One tryptophan stands out on this target, a GYD domain-containing protein from Halobacteria. It sits on a strand, and both of the helices that our 68-residue minibinder lays across the site reach it.

Here is the target: MPTYVVLFEKTDEGRTINPEEAQERRQRGVEMVEEVGGEVTALYYGSGRYDIVGIADLPDGEALGKVQTAYESLGLTAIEAWEVFEPAEWNEILEEAPM

And here is the starting binder: SRELTEEDKARLSVVMSQLVERIKNGEYKDEEAQQIAMLMADAIRAAKDGDAERFTEYYQKIMDVLSS

The two are predicted to dock like this:
């Protein structure tokens, strides 16, 4: 199952919600990932001026897109996701050595 | 301004995979894992913004973590 590093960037509106509401939204995000067959491995919190960073496994890019669309529709966060690859998957890039 | 290539983005994905594996294996204390996650986020944002200079800075920091 592909692994993603997921960035949550709060909108101006998202920065105004209280801690309890923020926790509820984070839990809803975890539930959305689970609903599409994924799993949230870890959540990390920034210095308080931005961002939660998640490590999550999702079945495929379609599942990722569904979660991203649903969560962003709340208008409180923007989601950026970056798929991480095993070194062997990118071995060809590294082997395109210099000429 | 310098443009990031698809190769640059692929290299980031590979090095972050190694950091993620170490995090999943419990190789870092919670505070260290949090700092590494923020570093990965910074690198991703630099890549998304097309900021090659900051991308290079963050990529090197990731490499320093991996070499320790």
């Amino acid at each position: 199952m592909p692994t993603y590093v997921v960035l949550f960037e709060k909108t101006d509106e998202g920065r105004t919600i209280n801690p309890e509401e923020a926790q509820e939204r984070r839990q809803r995000g975890v539930e959305m990932v689970e609903e599409v067959g994924g799993e949230v491995t870890a959540l990390y919190y920034g210095s308080g001026r931005y961002d939660i960073v998640g490590i999550a496994d999702l079945p495929d890019g379609e599942a990722l897109g569904k979660v991203q669309t649903a969560y962003e529709s709340l208008g409180l966060t923007a989601i950026e996701a970056w798929e991480v690859f095993e070194p062997a998957e990118w071995n060809e890039i590294l082997e395109e050595a210099p000429m | 301004s310098r443009e990031l290539t698809e190769e640059d983005k692929a290299r980031l994905s590979v090095v972050m995979s190694q950091l993620v594996e170490r995090i999943k294996n419990g190789e870092y204390k919670d505070e260290e894992a949090q700092q590494i996650a923020m570093l990965m986020a910074d690198a991703i944002r630099a890549a998304k913004d097309g900021d090659a200079e900051r991308f290079t800075e963050y990529y090197q920091k990731i490499m320093d973590v991996l070499s320790s």

Every structure and every verdict on binding here comes from computation, not from experiment. Each candidate edits the running best, initially this starting design. Residues belong to the binder unless I call them the target's.

## Candidate 1: R11E and A41L

With R11E and A41L, predicted affinity decreases. In helix 1, position 11 trades a glancing contact with target L94 for contact with target W90. In helix 2, leucine keeps alanine's contact with target L7 and adds target V53. Crowding is possible, but we cannot separate the edits.

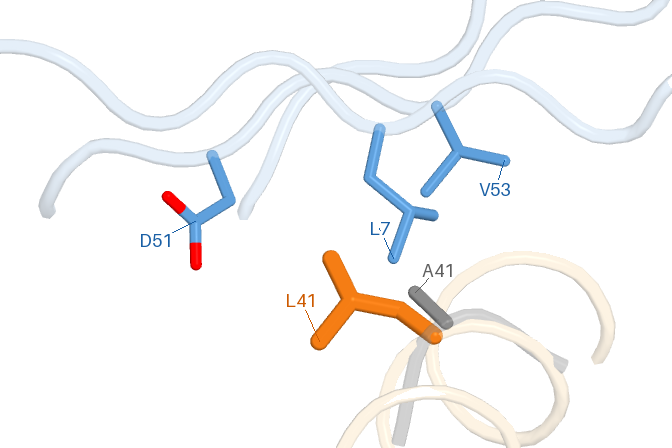
A41L beside target L7, D51 and V53, with the old side chain gray, the new one orange and target residues blue. These views use one predicted model apiece and draw its polar contacts as dashes; the discussion ignores those that don't recur across predictions.

## Candidate 2: A10T and M38F

A10T and M38F come next, and computed binding goes up. In helix 1, threonine keeps target W90 and adds target F85. In helix 2, phenylalanine retains methionine's neighbors, target Y44, G46 and V53, and also reaches target Y45, Y50, D51 and I52. The ring plausibly fills this patch better, though either edit could contribute. Both enter the running best.

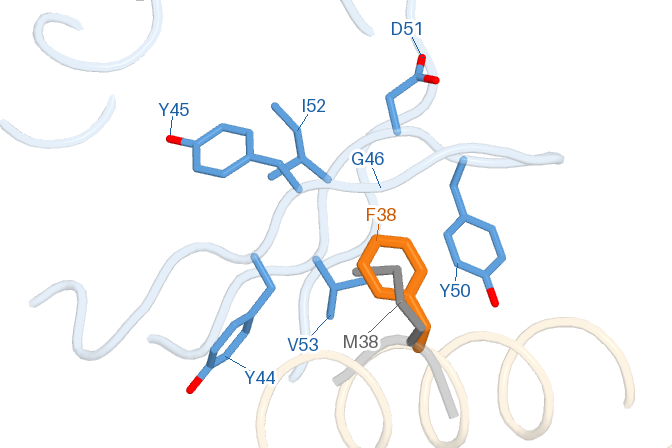
M38F among target Y44, Y45, Y50 and V53.

## Candidate 3: E53D

E53D leaves predicted affinity about the same. Neither acid steadily touches the target from helix 3. Elsewhere, K48 gains a salt bridge to target E80, without evident benefit.

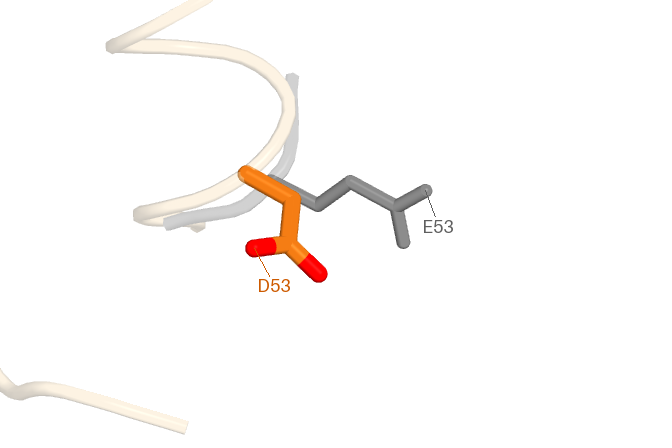
E53D, with no target residue near enough to draw.

## Candidate 4: K9T

With K9T, computed binding holds steady. Both side chains rest against target W82 from helix 1, so lysine's length and charge seem dispensable.

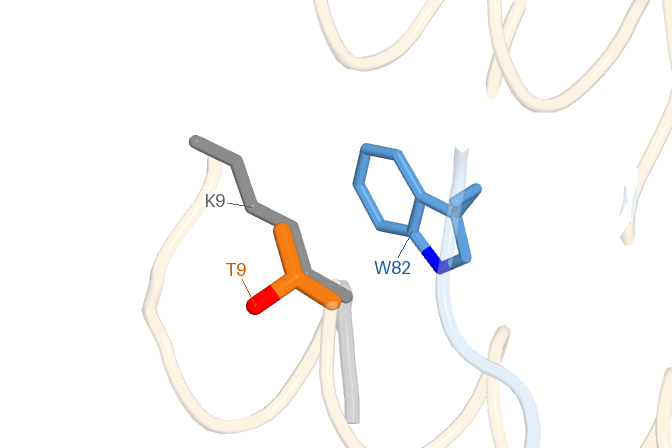
K9T beside target W82.

## Candidate 5: V14K and D42E

V14K with D42E is disfavored by the calculation. Position 14 in helix 1 still meets target W90, and position 42 in helix 2 still grazes target Y50. E21 gains target P87, while F38 loses target I52. Perhaps valine suits the hydrophobic surroundings better than charged lysine, but neither edit is tested alone.

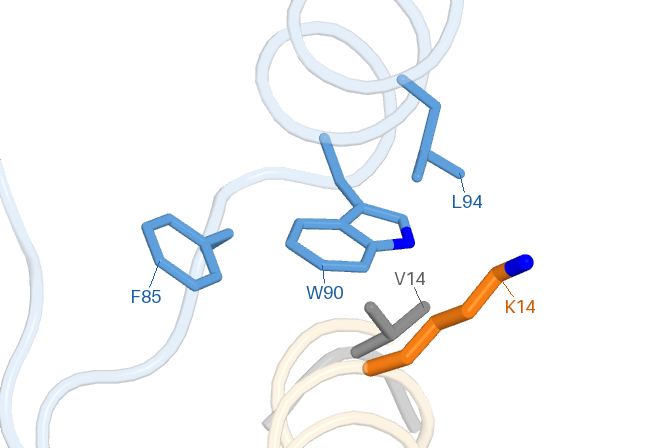
V14K near target F85, W90 and L94.

## Candidate 6: S13N

S13N makes little difference to predicted affinity. This helix 1 serine hydrogen-bonds to target W82 and the backbone of target E83 and F85. Asparagine keeps only the first bond, and L12 loses target W82. However, asparagine leans on both target W82 and F85, which may compensate.

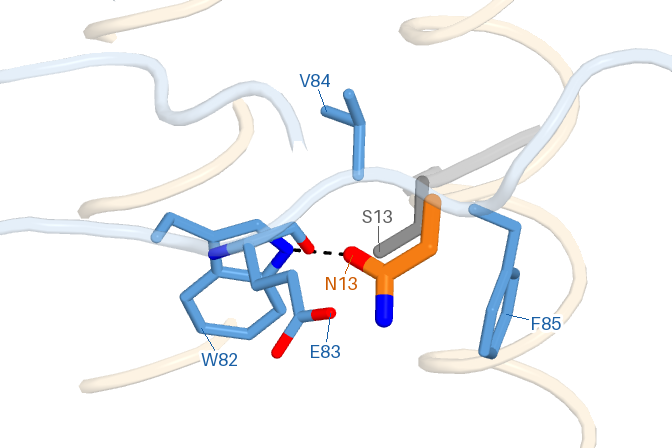
S13N alongside target W82, E83, V84 and F85.

## Candidate 7: M16F

M16F is expected to hurt. Either side chain touches target W82 and V84 from helix 1, but neighboring S17 now loses target V84 and F85. I infer that the rigid ring disturbs a fit that flexible methionine allows.

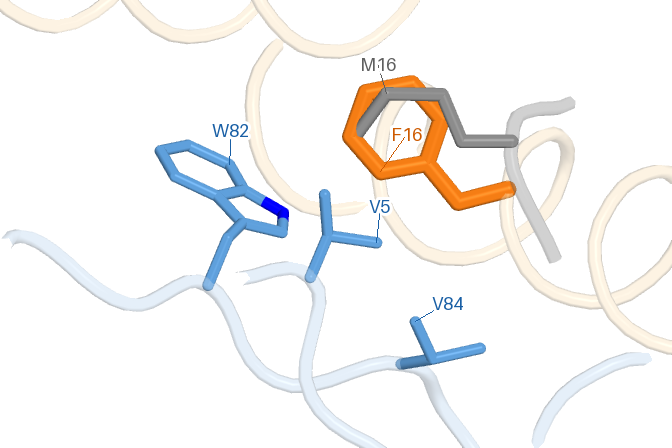
M16F near target V5, W82 and V84.

## Candidate 8: S17D and K24M

Combine S17D with K24M, and computed binding goes down sharply. In helix 1, serine lies against target V84 and F85, while lysine hydrogen-bonds to target T3, touches target T41 and pairs with target D57. The edited binder cannot be placed reliably, so a buried charge at position 17 is only a possible explanation.

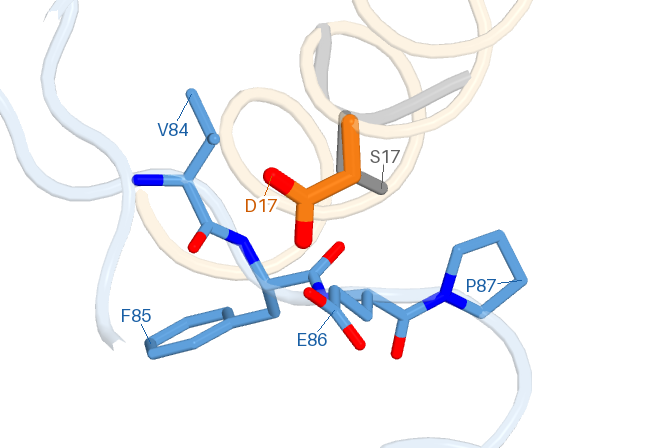
S17D laid onto the earlier design's pose, near target V84, F85 and E86.

## Candidate 9: K48L

The calculation is indifferent to K48L. Leucine preserves the helix 2 contacts with target E80 and W82, suggesting that lysine contributes mainly through its hydrocarbon stem.

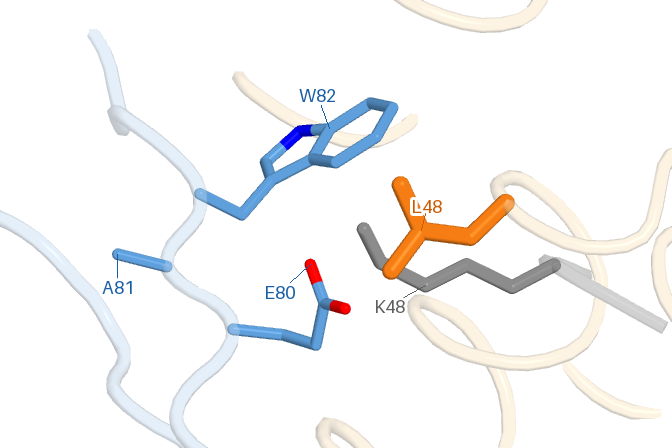
K48L beside target E80, A81 and W82.

## Candidate 10: K24E

With K24E, predicted affinity is essentially unchanged. In helix 1, the salt bridge to target D57 and hydrogen bond to target T3 give way to a hydrogen bond with target T41. Apparently this position can do without its positive charge.

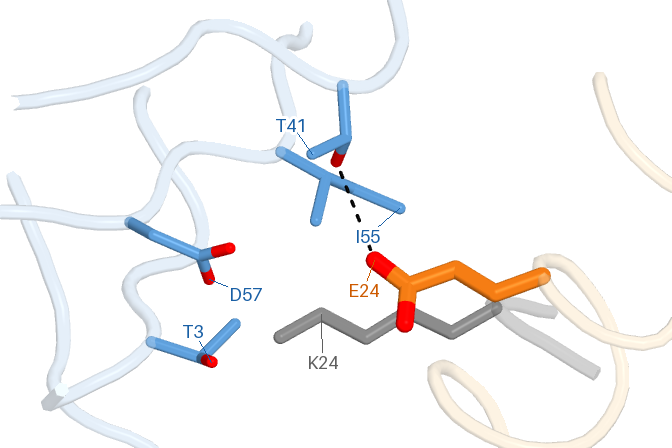
K24E among target T3, T41, I55 and D57.

## Candidate 11: L12Y and S17V

L12Y with S17V is strongly disfavored by the calculation. In helix 1, tyrosine keeps leucine's contact with target W82. Position 17 retains target V84 but exchanges target F85 for target E86 and P87. Despite new contacts farther along the helix, K9 loses target W82, and S13 loses its hydrogen bonds to target W82 and E83. Extra bulk from either edit may pry this stretch away.

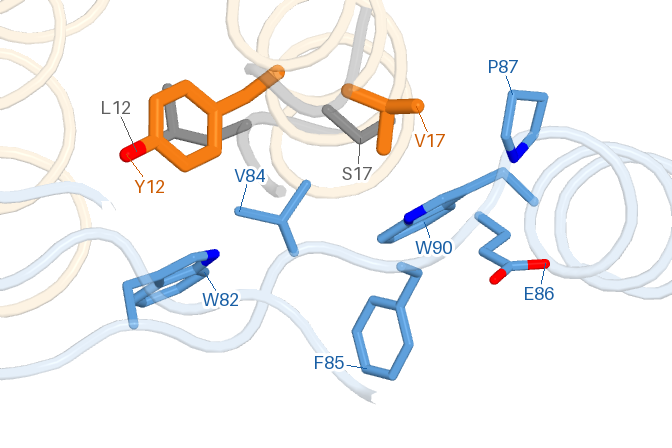
S17V and L12Y near target W82, V84, F85, E86 and P87.

## Candidate 12: K9F

K9F is expected to neither help nor hurt. Like lysine and threonine, phenylalanine meets target W82, so this helix 1 position looks permissive.

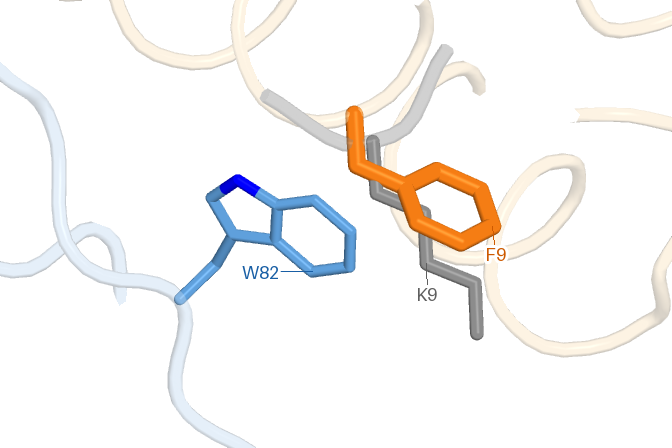
K9F next to target W82.

## Candidate 13: A33G and A37E

With A33G and A37E, predicted affinity decreases steeply. Both helix 2 alanines sit against target Y44, with A37 also touching target V53. Glycine nearly loses its contact, while glutamate keeps both. The binder shifts, and T10, S17 and F38 each lose a contact. A charge on this hydrophobic surface, a helix loosened by glycine, or both could be responsible.

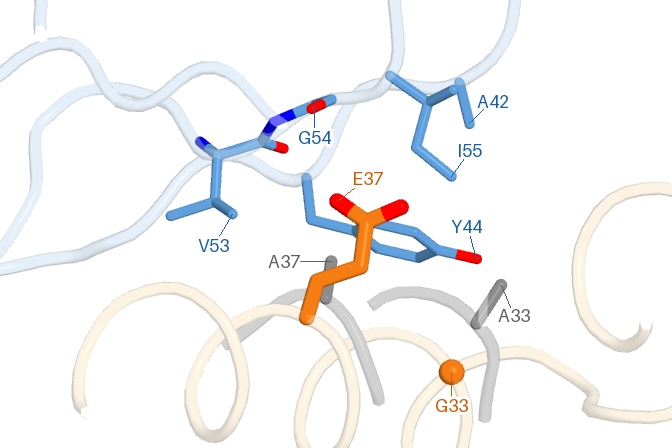
A37E and A33G near target Y44, V53 and I55.

## Candidate 14: S13D and R45K

S13D with R45K is expected to hurt badly. In helix 1, aspartate keeps the hydrogen bond to target W82 but loses target E83 and F85. In helix 2, position 45 abandons target R49 and E80 for a salt bridge with target E9. T10 and S17 also lose contacts. Since asparagine is tolerated at 13, aspartate's charge is a suspect, though R45K may contribute.

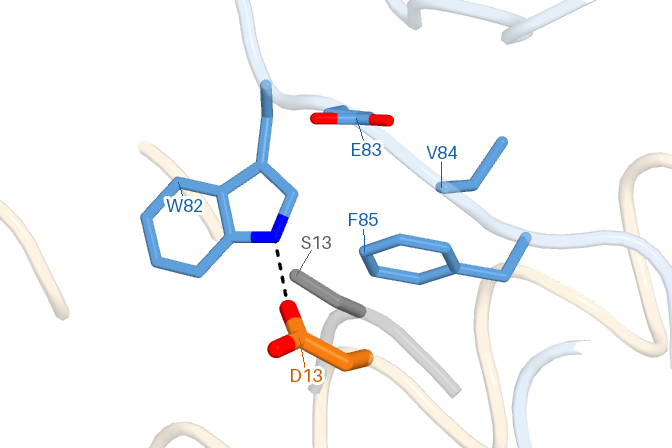
S13D alongside target W82, E83, V84 and F85.

## Candidate 15: A37V

After A37V, computed binding stays level. Valine keeps alanine's contacts with target Y44 and V53, so helix 2 seems to have room here for a slightly larger nonpolar group.

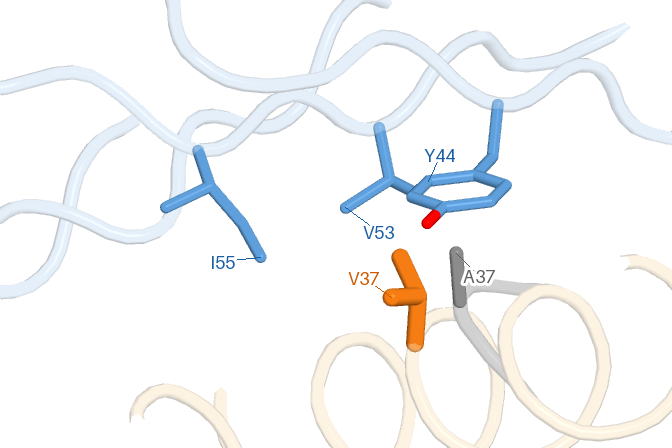
A37V beside target Y44, V53 and I55.

## Candidate 16: V20F and Q34N

Pair V20F with Q34N, and predicted affinity decreases greatly. V20 in helix 1 touches target I55, while Q34 in helix 2 lies against target Y44 and hydrogen-bonds to the backbone of target Y45. No trustworthy arrangement emerges after the edits. The ring may be too large, or asparagine too short.

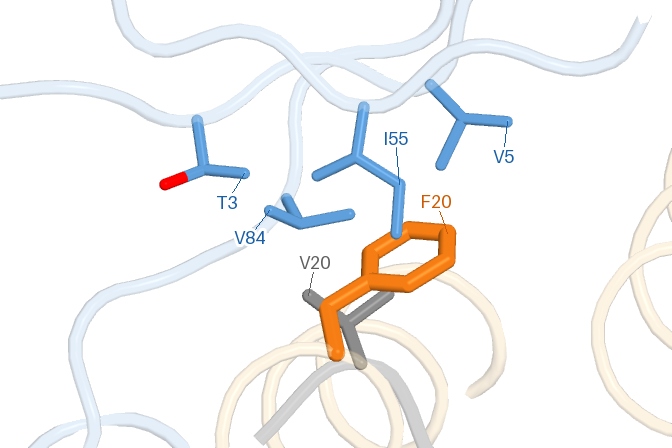
V20F near target T3, V5, I55 and V84.

## Candidate 17: R45A

With R45A, predicted affinity increases. The helix 2 arginine forms a salt bridge with target E80, but also presses against positively charged target R49. Alanine gives up the bridge and nestles against target R49 and Y50. Relief of charge repulsion is a plausible reason, and this edit joins the running best.

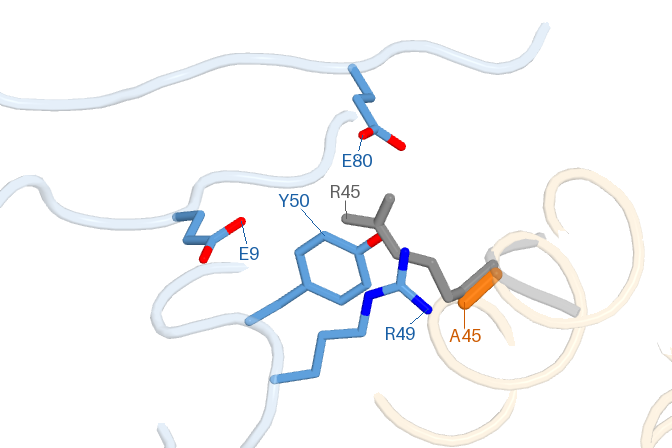
R45A among target E9, R49, Y50 and E80.

## What this target wants

The overall best carries A10T, M38F and R45A. Its modelled interface is confident, and its computed binding is far above that of the starting design.

Here is its sequence: SRELTEEDKTRLSVVMSQLVERIKNGEYKDEEAQQIAFLMADAIAAAKDGDAERFTEYYQKIMDVLSS

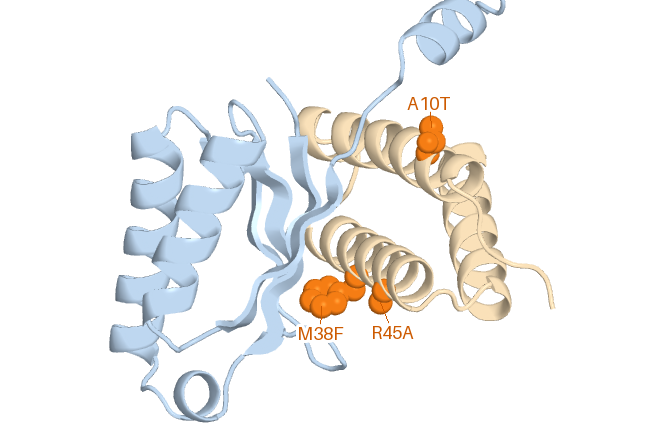
The final complex, with the target pale blue, the binder pale orange and the side chains changed by A10T, M38F and R45A as orange spheres.

Along helix 1, the predictions favor a close fit to the target's stretch from W82 to F85: a small, neutral hydrogen-bonding residue at 13, flexible methionine at 16 and serine at 17. Valines at 14 and 20 cover target W90 and I55.

Along helix 2, they favor small nonpolar residues at 33 and 37 against target Y44, with Q34 reaching the target's backbone and M40 and I44 covering the patch around target V5 and L7. Phenylalanine at 38 is favored together with threonine at 10, and alanine is favored over arginine at 45, beside target R49, which pairs with binder D49 in the final model.

Positions 9, 24, 48 and 53 tolerate the single edits tried. The predictions argue against phenylalanine at 16. More tentatively, because these edits come in pairs, they argue against charge at 13, 14, 17 or 37, and extra bulk at 12, 17, 20 or 41.